# Designing a nanobody against a HicA family toxin

An arginine projects from a strand of the target, a HicA family addiction module toxin from Heliorestis, offering a binder both a positive charge and several hydrogen bond donors. All structures and binding effects described here come from computation, and none from measurement.

Target sequence: MKIAHRLPTLSGMDVAKVLCREGFEQRRQKGSHMRFVKVEPKAVFSVTIPGNQKDLKKGTLMGILQQAGLSKEKFLRLLSA

Starting nanobody (VHH): EVQLVESGGGLVQAGGSLRLSCAASGRTSSIEVMGWFRQAPGKERTFVARIDLFNGSTYYADSVKGRFTISRDNAKNTVYLQMNSLKPEDTAIYYCAAVTSESVGPGYNYWGQGTQVTVSS

Modelled complex:
Amino acid sequence: MKIAHRLPTLSGMDVAKVLCREGFEQRRQKGSHMRFVKVEPKAVFSVTIPGNQKDLKKGTLMGILQQAGLSKEKFLRLLSA
Amino acid sequence: EVQLVESGGGLVQAGGSLRLSCAASGRTSSIEVMGWFRQAPGKERTFVARIDLFNGSTYYADSVKGRFTISRDNAKNTVYLQMNSLKPEDTAIYYCAAVTSESVGPGYNYWGQGTQVTVSS
């Protein structure tokens, strides 16, 4: 997978696993949407992921990364780790 | 929507104590994290303390650790900041903030209007 420029096709569950490794914790699920929160000492990041989508659209994935405070490049590194 | 109202501020002598309250109203069952911030004259707003309402974990800025305690009243959707051993450096407007289940992205998405705390020497 090329670092920096291309996001692969991923499911909501794939993204959720990466967020958990990055320190996010799952909150109560609302329907098919999974909610994740990272509560750092001074900051909070809130993310919602559609849990029943096997092929996230790239725009949706980029929105999730923005909510999580993750760059595309960092996310790709976390996927390959 | 959530509204936050702070109360309990005032004038107190150094070494004294105050208890701030933050009453939440509206869709209060959606609140996941509550925190306290403060802003001294001419300075940026800074973090004081927060409580994660899902697991009860707390965190404090180093400058207040051991002197301030954040707590919640489960029945009233109210969060408190007990401030002991107050110093003139604690003088600031104190703001309550919340993260709700409808929040997306970084940061706290609801804020109160603040309550003034003044600590005289």

Numbering is sequential along each chain, with no antibody scheme, and residues belong to the binder unless marked as the target's.

That arginine is target Arg35. It initially pairs with Glu32 in CDR1, the first binding loop, and hydrogen bonds to the CDR3 backbone. CDR3 also runs along target strand residues Val44 to Ser46, while CDR2 meets target Arg27, Val39 and Pro41. Each design is built on and compared with the reference, the best design so far, beginning with the starting nanobody.

## Design 1

Problem: Does F54P/E102D weaken the predicted interaction between binder and target?

Solution: No, it tightens in the model, and this becomes the reference. In CDR2, Phe54 lies against target Arg27, which proline only grazes. In CDR3, the shorter Asp102 gives up a salt bridge to target Lys30, and Glu32 also stops packing against target Arg35. These losses do not explain the gain.

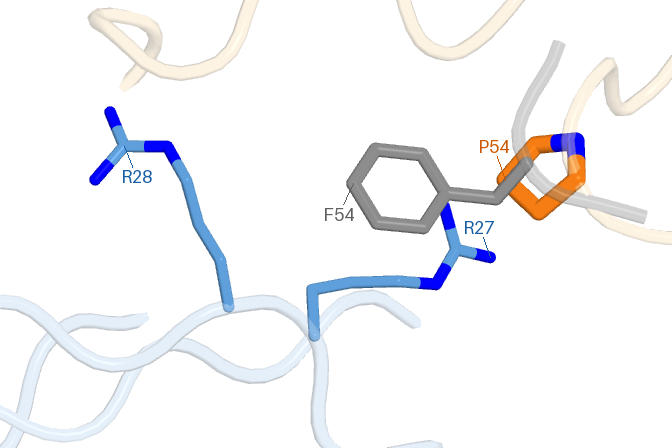
F54P near target Arg27 and Arg28, with the old side chain gray, the new one orange and target residues blue. Each close-up shows one of several predicted models, with close polar atoms joined by dashes; the text counts only contacts that most of the models share.

## Design 2

Problem: Y59H/S101G: keep or toss?

Solution: Toss; predicted binding worsens. CDR2 position 59 still touches target Pro41, and the backbone at CDR3 position 101 still bonds to target Arg35. Histidine may cover the proline less well, or glycine may loosen the loop.

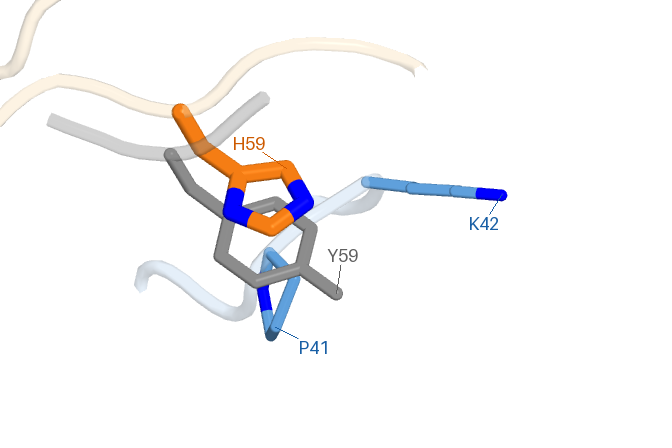
Y59H beside target Pro41 and Lys42.

## Design 3

Problem: Is the binder expected to bind better with T100E/V104L?

Solution: No, far worse. In the reference CDR3, the Thr100 backbone bonds to target Arg35 and Val104 rests against target helix residue Gln67. The variant cannot be placed reliably, so the effects of added charge and added bulk remain unresolved.

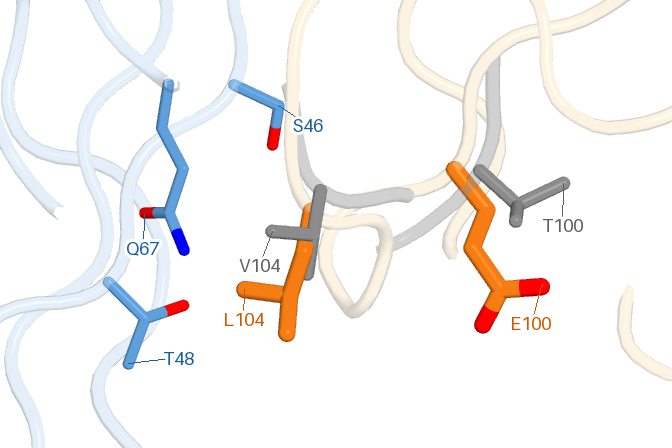
V104L and T100E, with target Ser46, Thr48 and Gln67.

## Design 4

Problem: Does P54S/S103G/V104T weaken the modelled interaction?

Solution: Yes, it does. Ser54 gains a hydrogen bond to target Arg27, and Glu32 packs against target Arg35 again. Gly103 retains the backbone bond to that same Arg35, and Thr104 still meets target Gln67. A more flexible, more polar CDR3 may cost more than the new contacts repay.

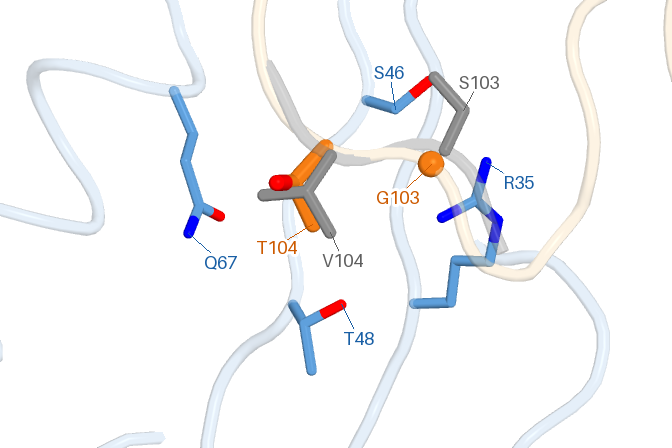
V104T and S103G, with target Arg35, Ser46 and Gln67.

## Design 5

Problem: For binding, is D52R/V104S one to keep or toss?

Solution: Toss; computed binding is far worse, and no dependable pose emerges. Asp52 in CDR2 normally touches target Val39 and forms a salt bridge with target Arg27, despite lying near target Glu25. Arginine could repel that Arg27, while Ser104 offers less nonpolar surface to target Gln67.

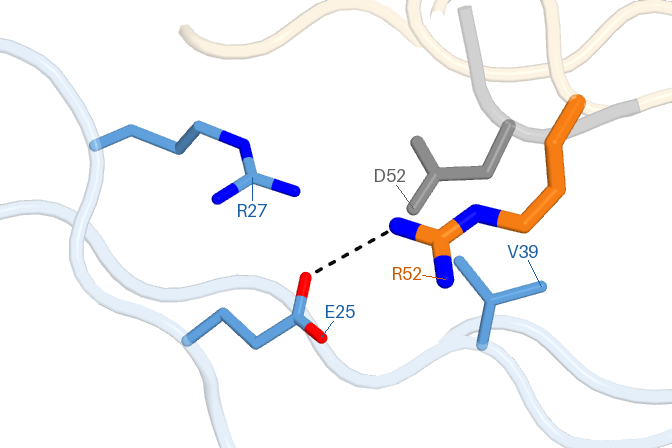
D52R among target Glu25, Arg27 and Val39.

## Design 6

Problem: Does predicted binding improve with P54L/S103K?

Solution: No, it worsens. Leu54 leans on target Arg27, and Lys103 keeps the backbone bond to target Arg35. Contacts with target Pro41 and Glu25 are gained, but Val33 leaves target Val44 and Arg50 loses its bond to target Glu40. Placing lysine's positive charge near an arginine may be unfavorable.

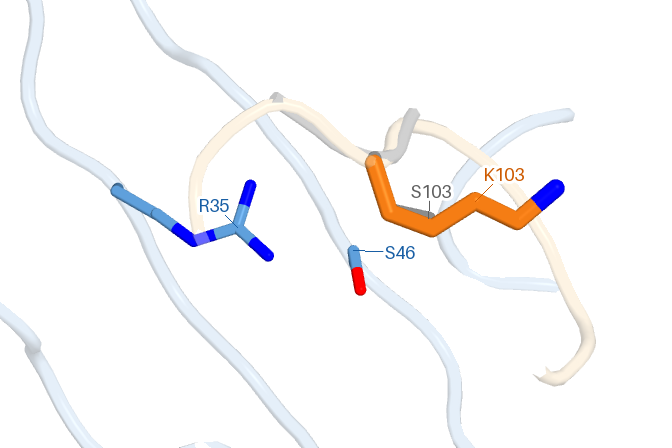
S103K beside target Arg35 and Ser46.

## Design 7

Problem: Does R50V/S103T loosen the computed interaction?

Solution: No, it tightens greatly, and both mutations enter the reference. In CDR2, Val50 gives up arginine's hydrogen bond to the target Glu40 backbone but still touches target Val39. Val33 shifts from target Val44 to that same valine, framework Phe47 reaches target Pro41, and Pro54 settles against target Arg27. Thr103 preserves the backbone bond to target Arg35. A compact hydrophobic residue at 50 plausibly lets the nonpolar surfaces fit closer, although neither mutation is tested alone.

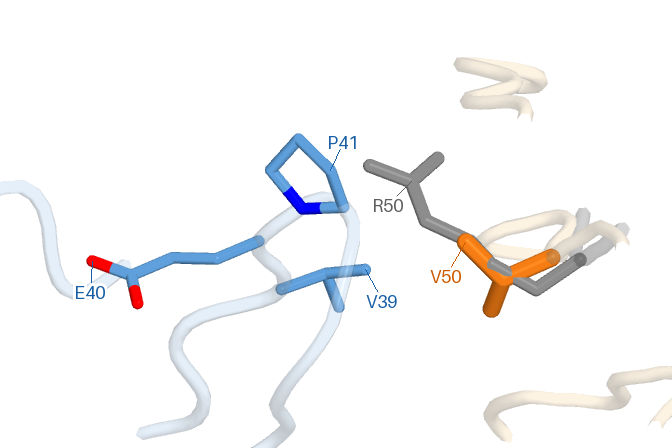
R50V beside target Val39, Glu40 and Pro41.

## Design 8

Problem: N55Y/V99F/P106S: keep or toss?

Solution: Toss; predicted binding falls sharply. In CDR2, Tyr55 trades a hydrogen bond to target Glu25 for one to the target Gln26 backbone, and lies against target Glu25 and Arg27. In CDR3, Phe99 touches target Ser46 as well as Val44, and Ser106 stays on target Phe45. However, Phe47, Val50 and Tyr59 lose contact with target Lys42, Val39 and Pro41, respectively. The larger rings may pry that patch apart.

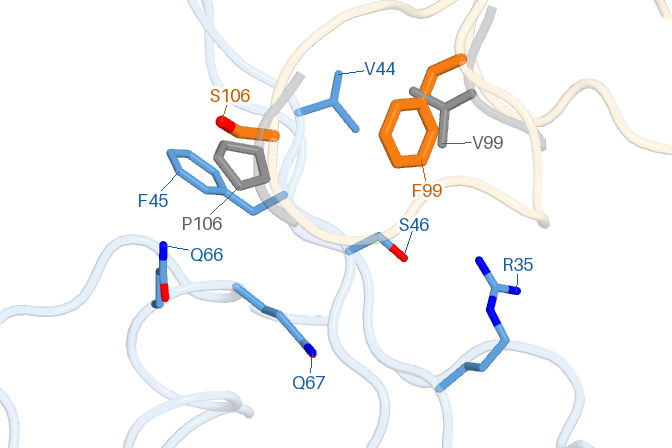
V99F and P106S along target Val44, Phe45 and Ser46.

## Design 9

Problem: Does the modelled binder hold the target better with E32D/T103S/G105I?

Solution: No, far worse. Glu32 bridges target Arg27 and Arg35, whereas the shorter aspartate reaches only the latter. In CDR3, Ile105 loses glycine's backbone pairing with target Ser46 and merely brushes target Val44. The backbone bond at 103 moves from target Arg35 to Ser46. Val104 leaves target Gln67, and Asp102 loses the bridge it makes in the reference to target Lys30. Together these suggest a displaced loop.

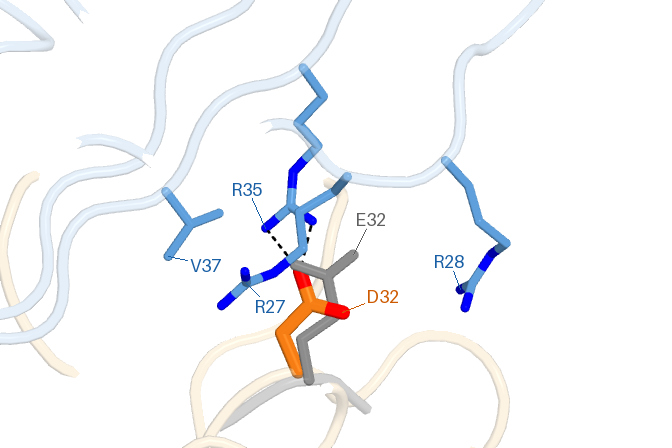
E32D near target Arg27, Arg35 and Val37.

## Design 10

Problem: Is E32P/S101L/Y108W predicted to weaken the interaction?

Solution: Yes, severely, and the pose becomes uncertain. Proline removes the charge that pairs with target Arg27 and Arg35. The other mutations enlarge CDR3 residues that meet target Arg35 and Val44, so lost attraction and crowding are both possible causes.

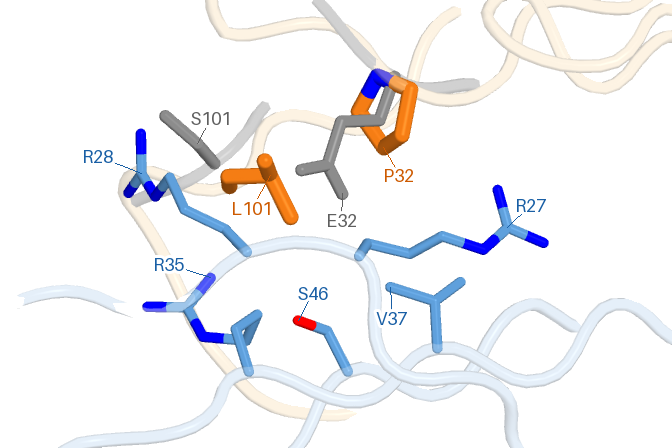
S101L and E32P, with target Arg27, Arg35 and Ser46.

## Design 11

Problem: Should Y59F/T100P/V104Y be kept or tossed?

Solution: Tossed; modelled binding declines. Phe59 retains contact with target Val39 and Pro41, Pro100 keeps the backbone bond to target Arg35, and Tyr104 touches target Ser46 besides Gln67. Asp102 loses its salt bridge to target Lys30, perhaps a sign that CDR3 is reshaped.

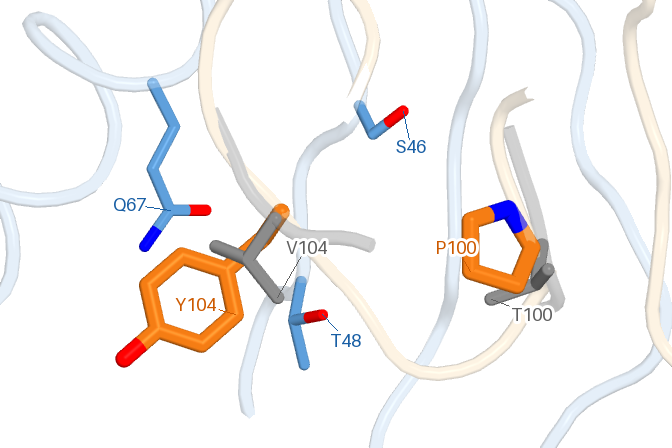
V104Y and T100P, with target Ser46, Thr48 and Gln67.

## Design 12

Problem: Is better binding expected with V99T/G105T/P106W?

Solution: No, far worse, with no trustworthy placement. In the reference, Val99 touches target Val44, Gly105 pairs with the target Ser46 backbone, and Pro106 lies on target Phe45. Added bulk at 105 or 106 may block this close approach to the strand.

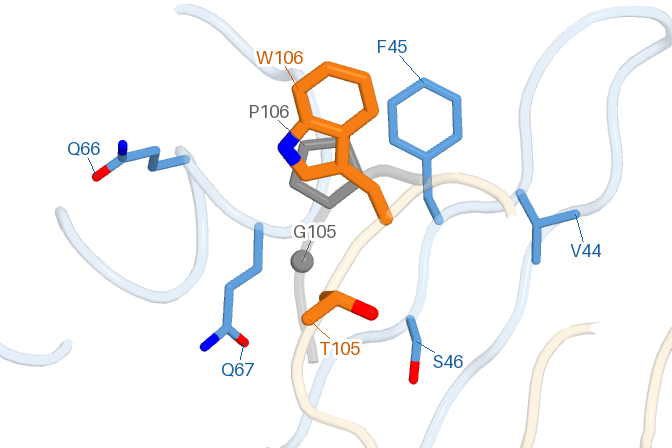
P106W and G105T, with target Val44, Phe45 and Ser46.

## Design 13

Problem: Does M34T/V99T/S101T weaken the predicted interaction?

Solution: No, it tightens in the model, making this the reference. CDR1 position 34 has no lasting target contact before or after. Thr99, similar in shape to valine, stays on target Val44, and Thr101 keeps its backbone bond to target Arg35, though Thr100 loses its own. Val33 regains target Val44, and Thr103 now rests on target Ser46. Closer packing may explain the gain, but no single mutation can be credited.

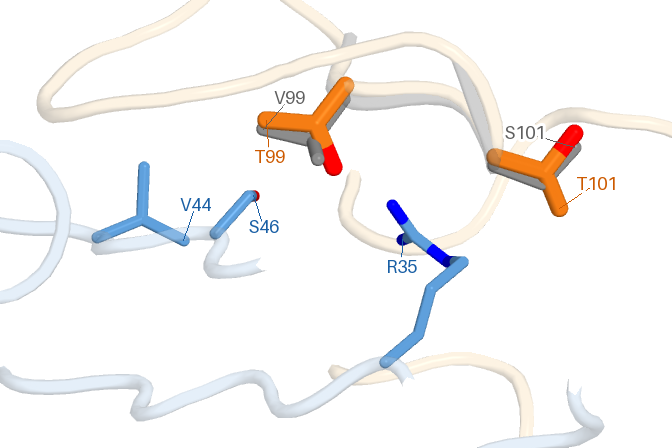
V99T and S101T beside target Arg35, Val44 and Ser46.

## Design 14

Problem: T101I/G105A: keep or toss?

Solution: Toss; computed binding drops steeply. Ile101 adds packing to its backbone bond with target Arg35. Ala105, however, loses the backbone pairing with target Ser46, while Val104 leaves target Gln67 and Val33 leaves target Val39. The same losses accompany Ile105 in design 9, suggesting that even a methyl group is too much here.

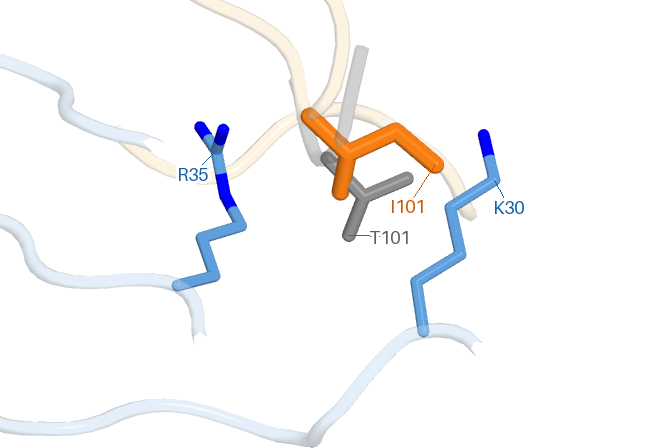
T101I near target Lys30 and Arg35.

## Design 15

Problem: Does T100L/T103I/Y108D give better predicted binding?

Solution: No, far worse, and no convincing pose is found. In the reference, Thr100 only skims target Arg35, Thr103 meets target Ser46, and Tyr108 covers target Val44. Aspartate is probably a poor substitute for a ring against valine, though the two larger hydrophobic residues may also interfere.

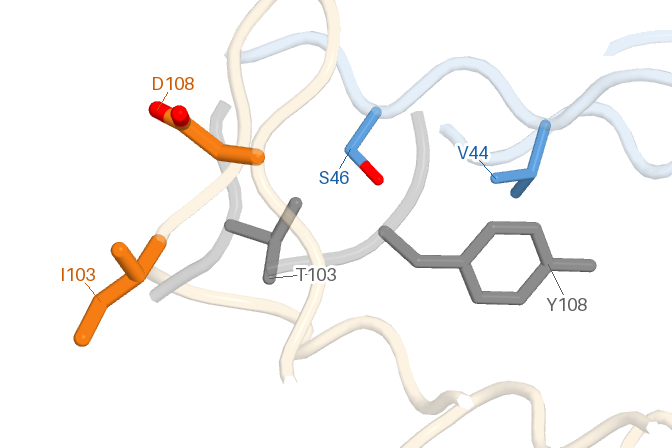
T103I and Y108D laid onto the reference pose, with target Val44 and Ser46.

## Design 16

Problem: Does V50R/P54S/V104P weaken the computed interaction?

Solution: Yes, greatly. Arg50 recovers its bond to the target Glu40 backbone, Ser54 bonds to target Arg27, and Pro104 touches target Val47 as well as Gln67. Meanwhile, Glu32 loses its salt bridge to target Arg35, Phe47 leaves target Pro41, and Asn55 loses its bond to target Glu25. As in design 7, the result fits a preference for valine at 50 without isolating it.

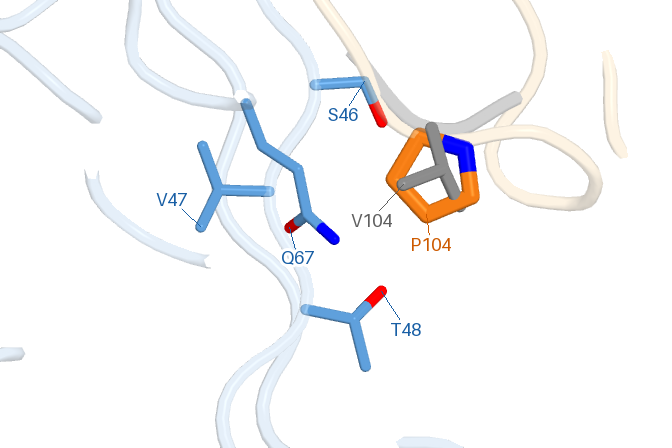
V104P among target Ser46, Val47, Thr48 and Gln67.

## Design 17

Problem: For binding, is V50E/Y108L one to keep or toss?

Solution: Toss; predicted binding is much weaker, and the binder has no reliable position. Val50 and Tyr108 normally lie against target Val39 and Val44, respectively. Glutamate would put a charge on a nonpolar patch, and leucine may not replace the broad face of tyrosine.

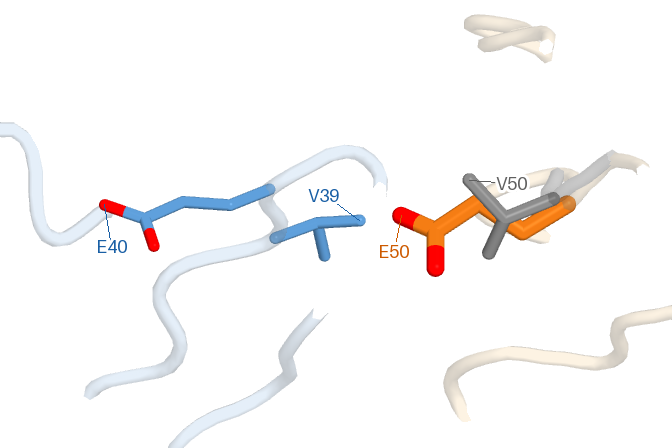
V50E laid onto the reference pose, with target Val39 and Glu40.

## Design 18

Problem: Is the binder expected to bind better with V33H/T100A/G107E?

Solution: No, far worse, with the pose unresolved. In the reference, CDR1 Val33 touches target Val39 and Val44, Gly107 pairs with the target Val44 backbone, and Thr100 makes little contact. Histidine could crowd the valines, or glutamate could disturb the backbone pairing.

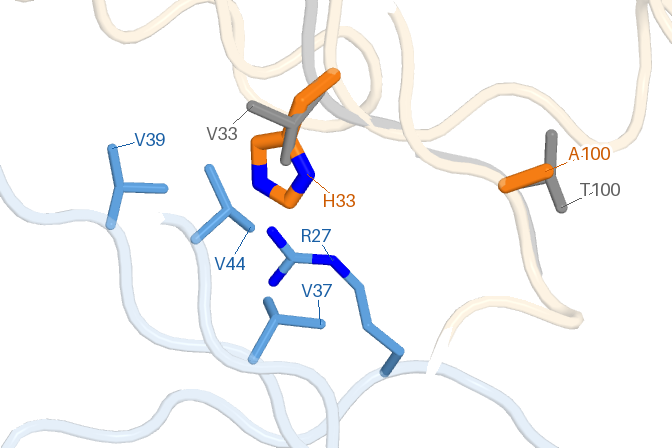
V33H and T100A, with target Val37, Val39 and Val44.

## Design 19

Problem: Does T103L/P106W weaken the modelled interaction?

Solution: Yes, by a wide margin. Leu103 exchanges packing against target Ser46 for a backbone bond to it, and Trp106 still meets target Phe45. Thr101 gains packing against target Arg35, but Asp102 loses its bridge to target Lys30. Extra bulk or the loss of proline's rigidity may strain CDR3, though the contacts hardly explain so large a drop.

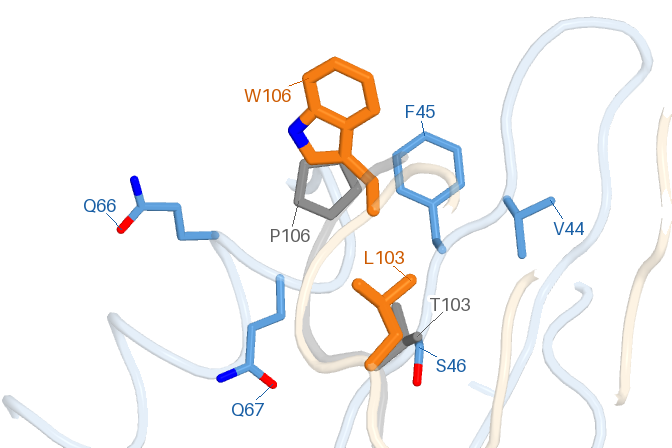
P106W and T103L, with target Phe45, Ser46 and Gln67.

## What this target wants

Design 13 is the best overall, carrying M34T/R50V/F54P/V99T/S101T/E102D/S103T. It is predicted to bind far better than the starting nanobody, with a confidently modelled interface.

Final sequence: EVQLVESGGGLVQAGGSLRLSCAASGRTSSIEVTGWFRQAPGKERTFVAVIDLPNGSTYYADSVKGRFTISRDNAKNTVYLQMNSLKPEDTAIYYCAATTTDTVGPGYNYWGQGTQVTVSS

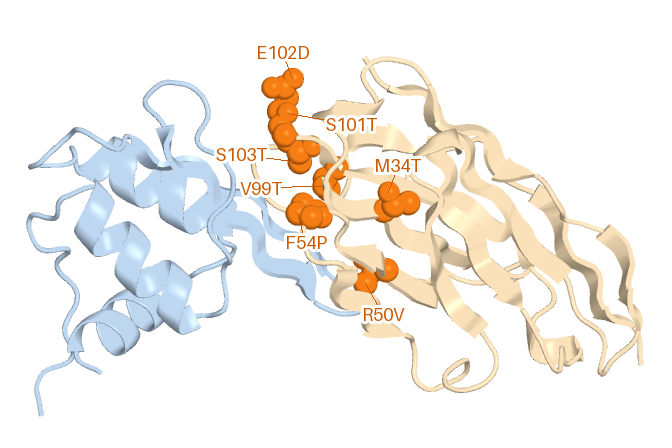
The final complex, with the target pale blue, the binder pale orange and side chains that differ from the start as orange spheres.

Because mutations always come in groups here, preferences at single positions are inferences. The predictions favor a CDR3 that lies close along the target strand. Gly105 and Gly107 pair with the backbone of target Ser46 and Val44, while Val104, Pro106 and Tyr108 cover target Gln67, Phe45 and Val44. Compact threonines suit positions 99, 101 and 103.

They also favor nonpolar surface from Val33, Phe47, Val50 and Tyr59 around target Val39 and Pro41, with Pro54 against target Arg27. Acidic side chains answer the target's positive charges: Glu32 spans target Arg27 and Arg35, Asp52 pairs with target Arg27, and Asp102 meets target Lys30. Asn55 adds a hydrogen bond to target Glu25.

The predictions argue against replacing either glycine, Val104, Pro106 or Tyr108, against a charge at 50, and against shortening Glu32 or reversing the charge of Asp52. They favor preserving this close fit over adding a hydrogen bond or a larger side chain that disturbs it.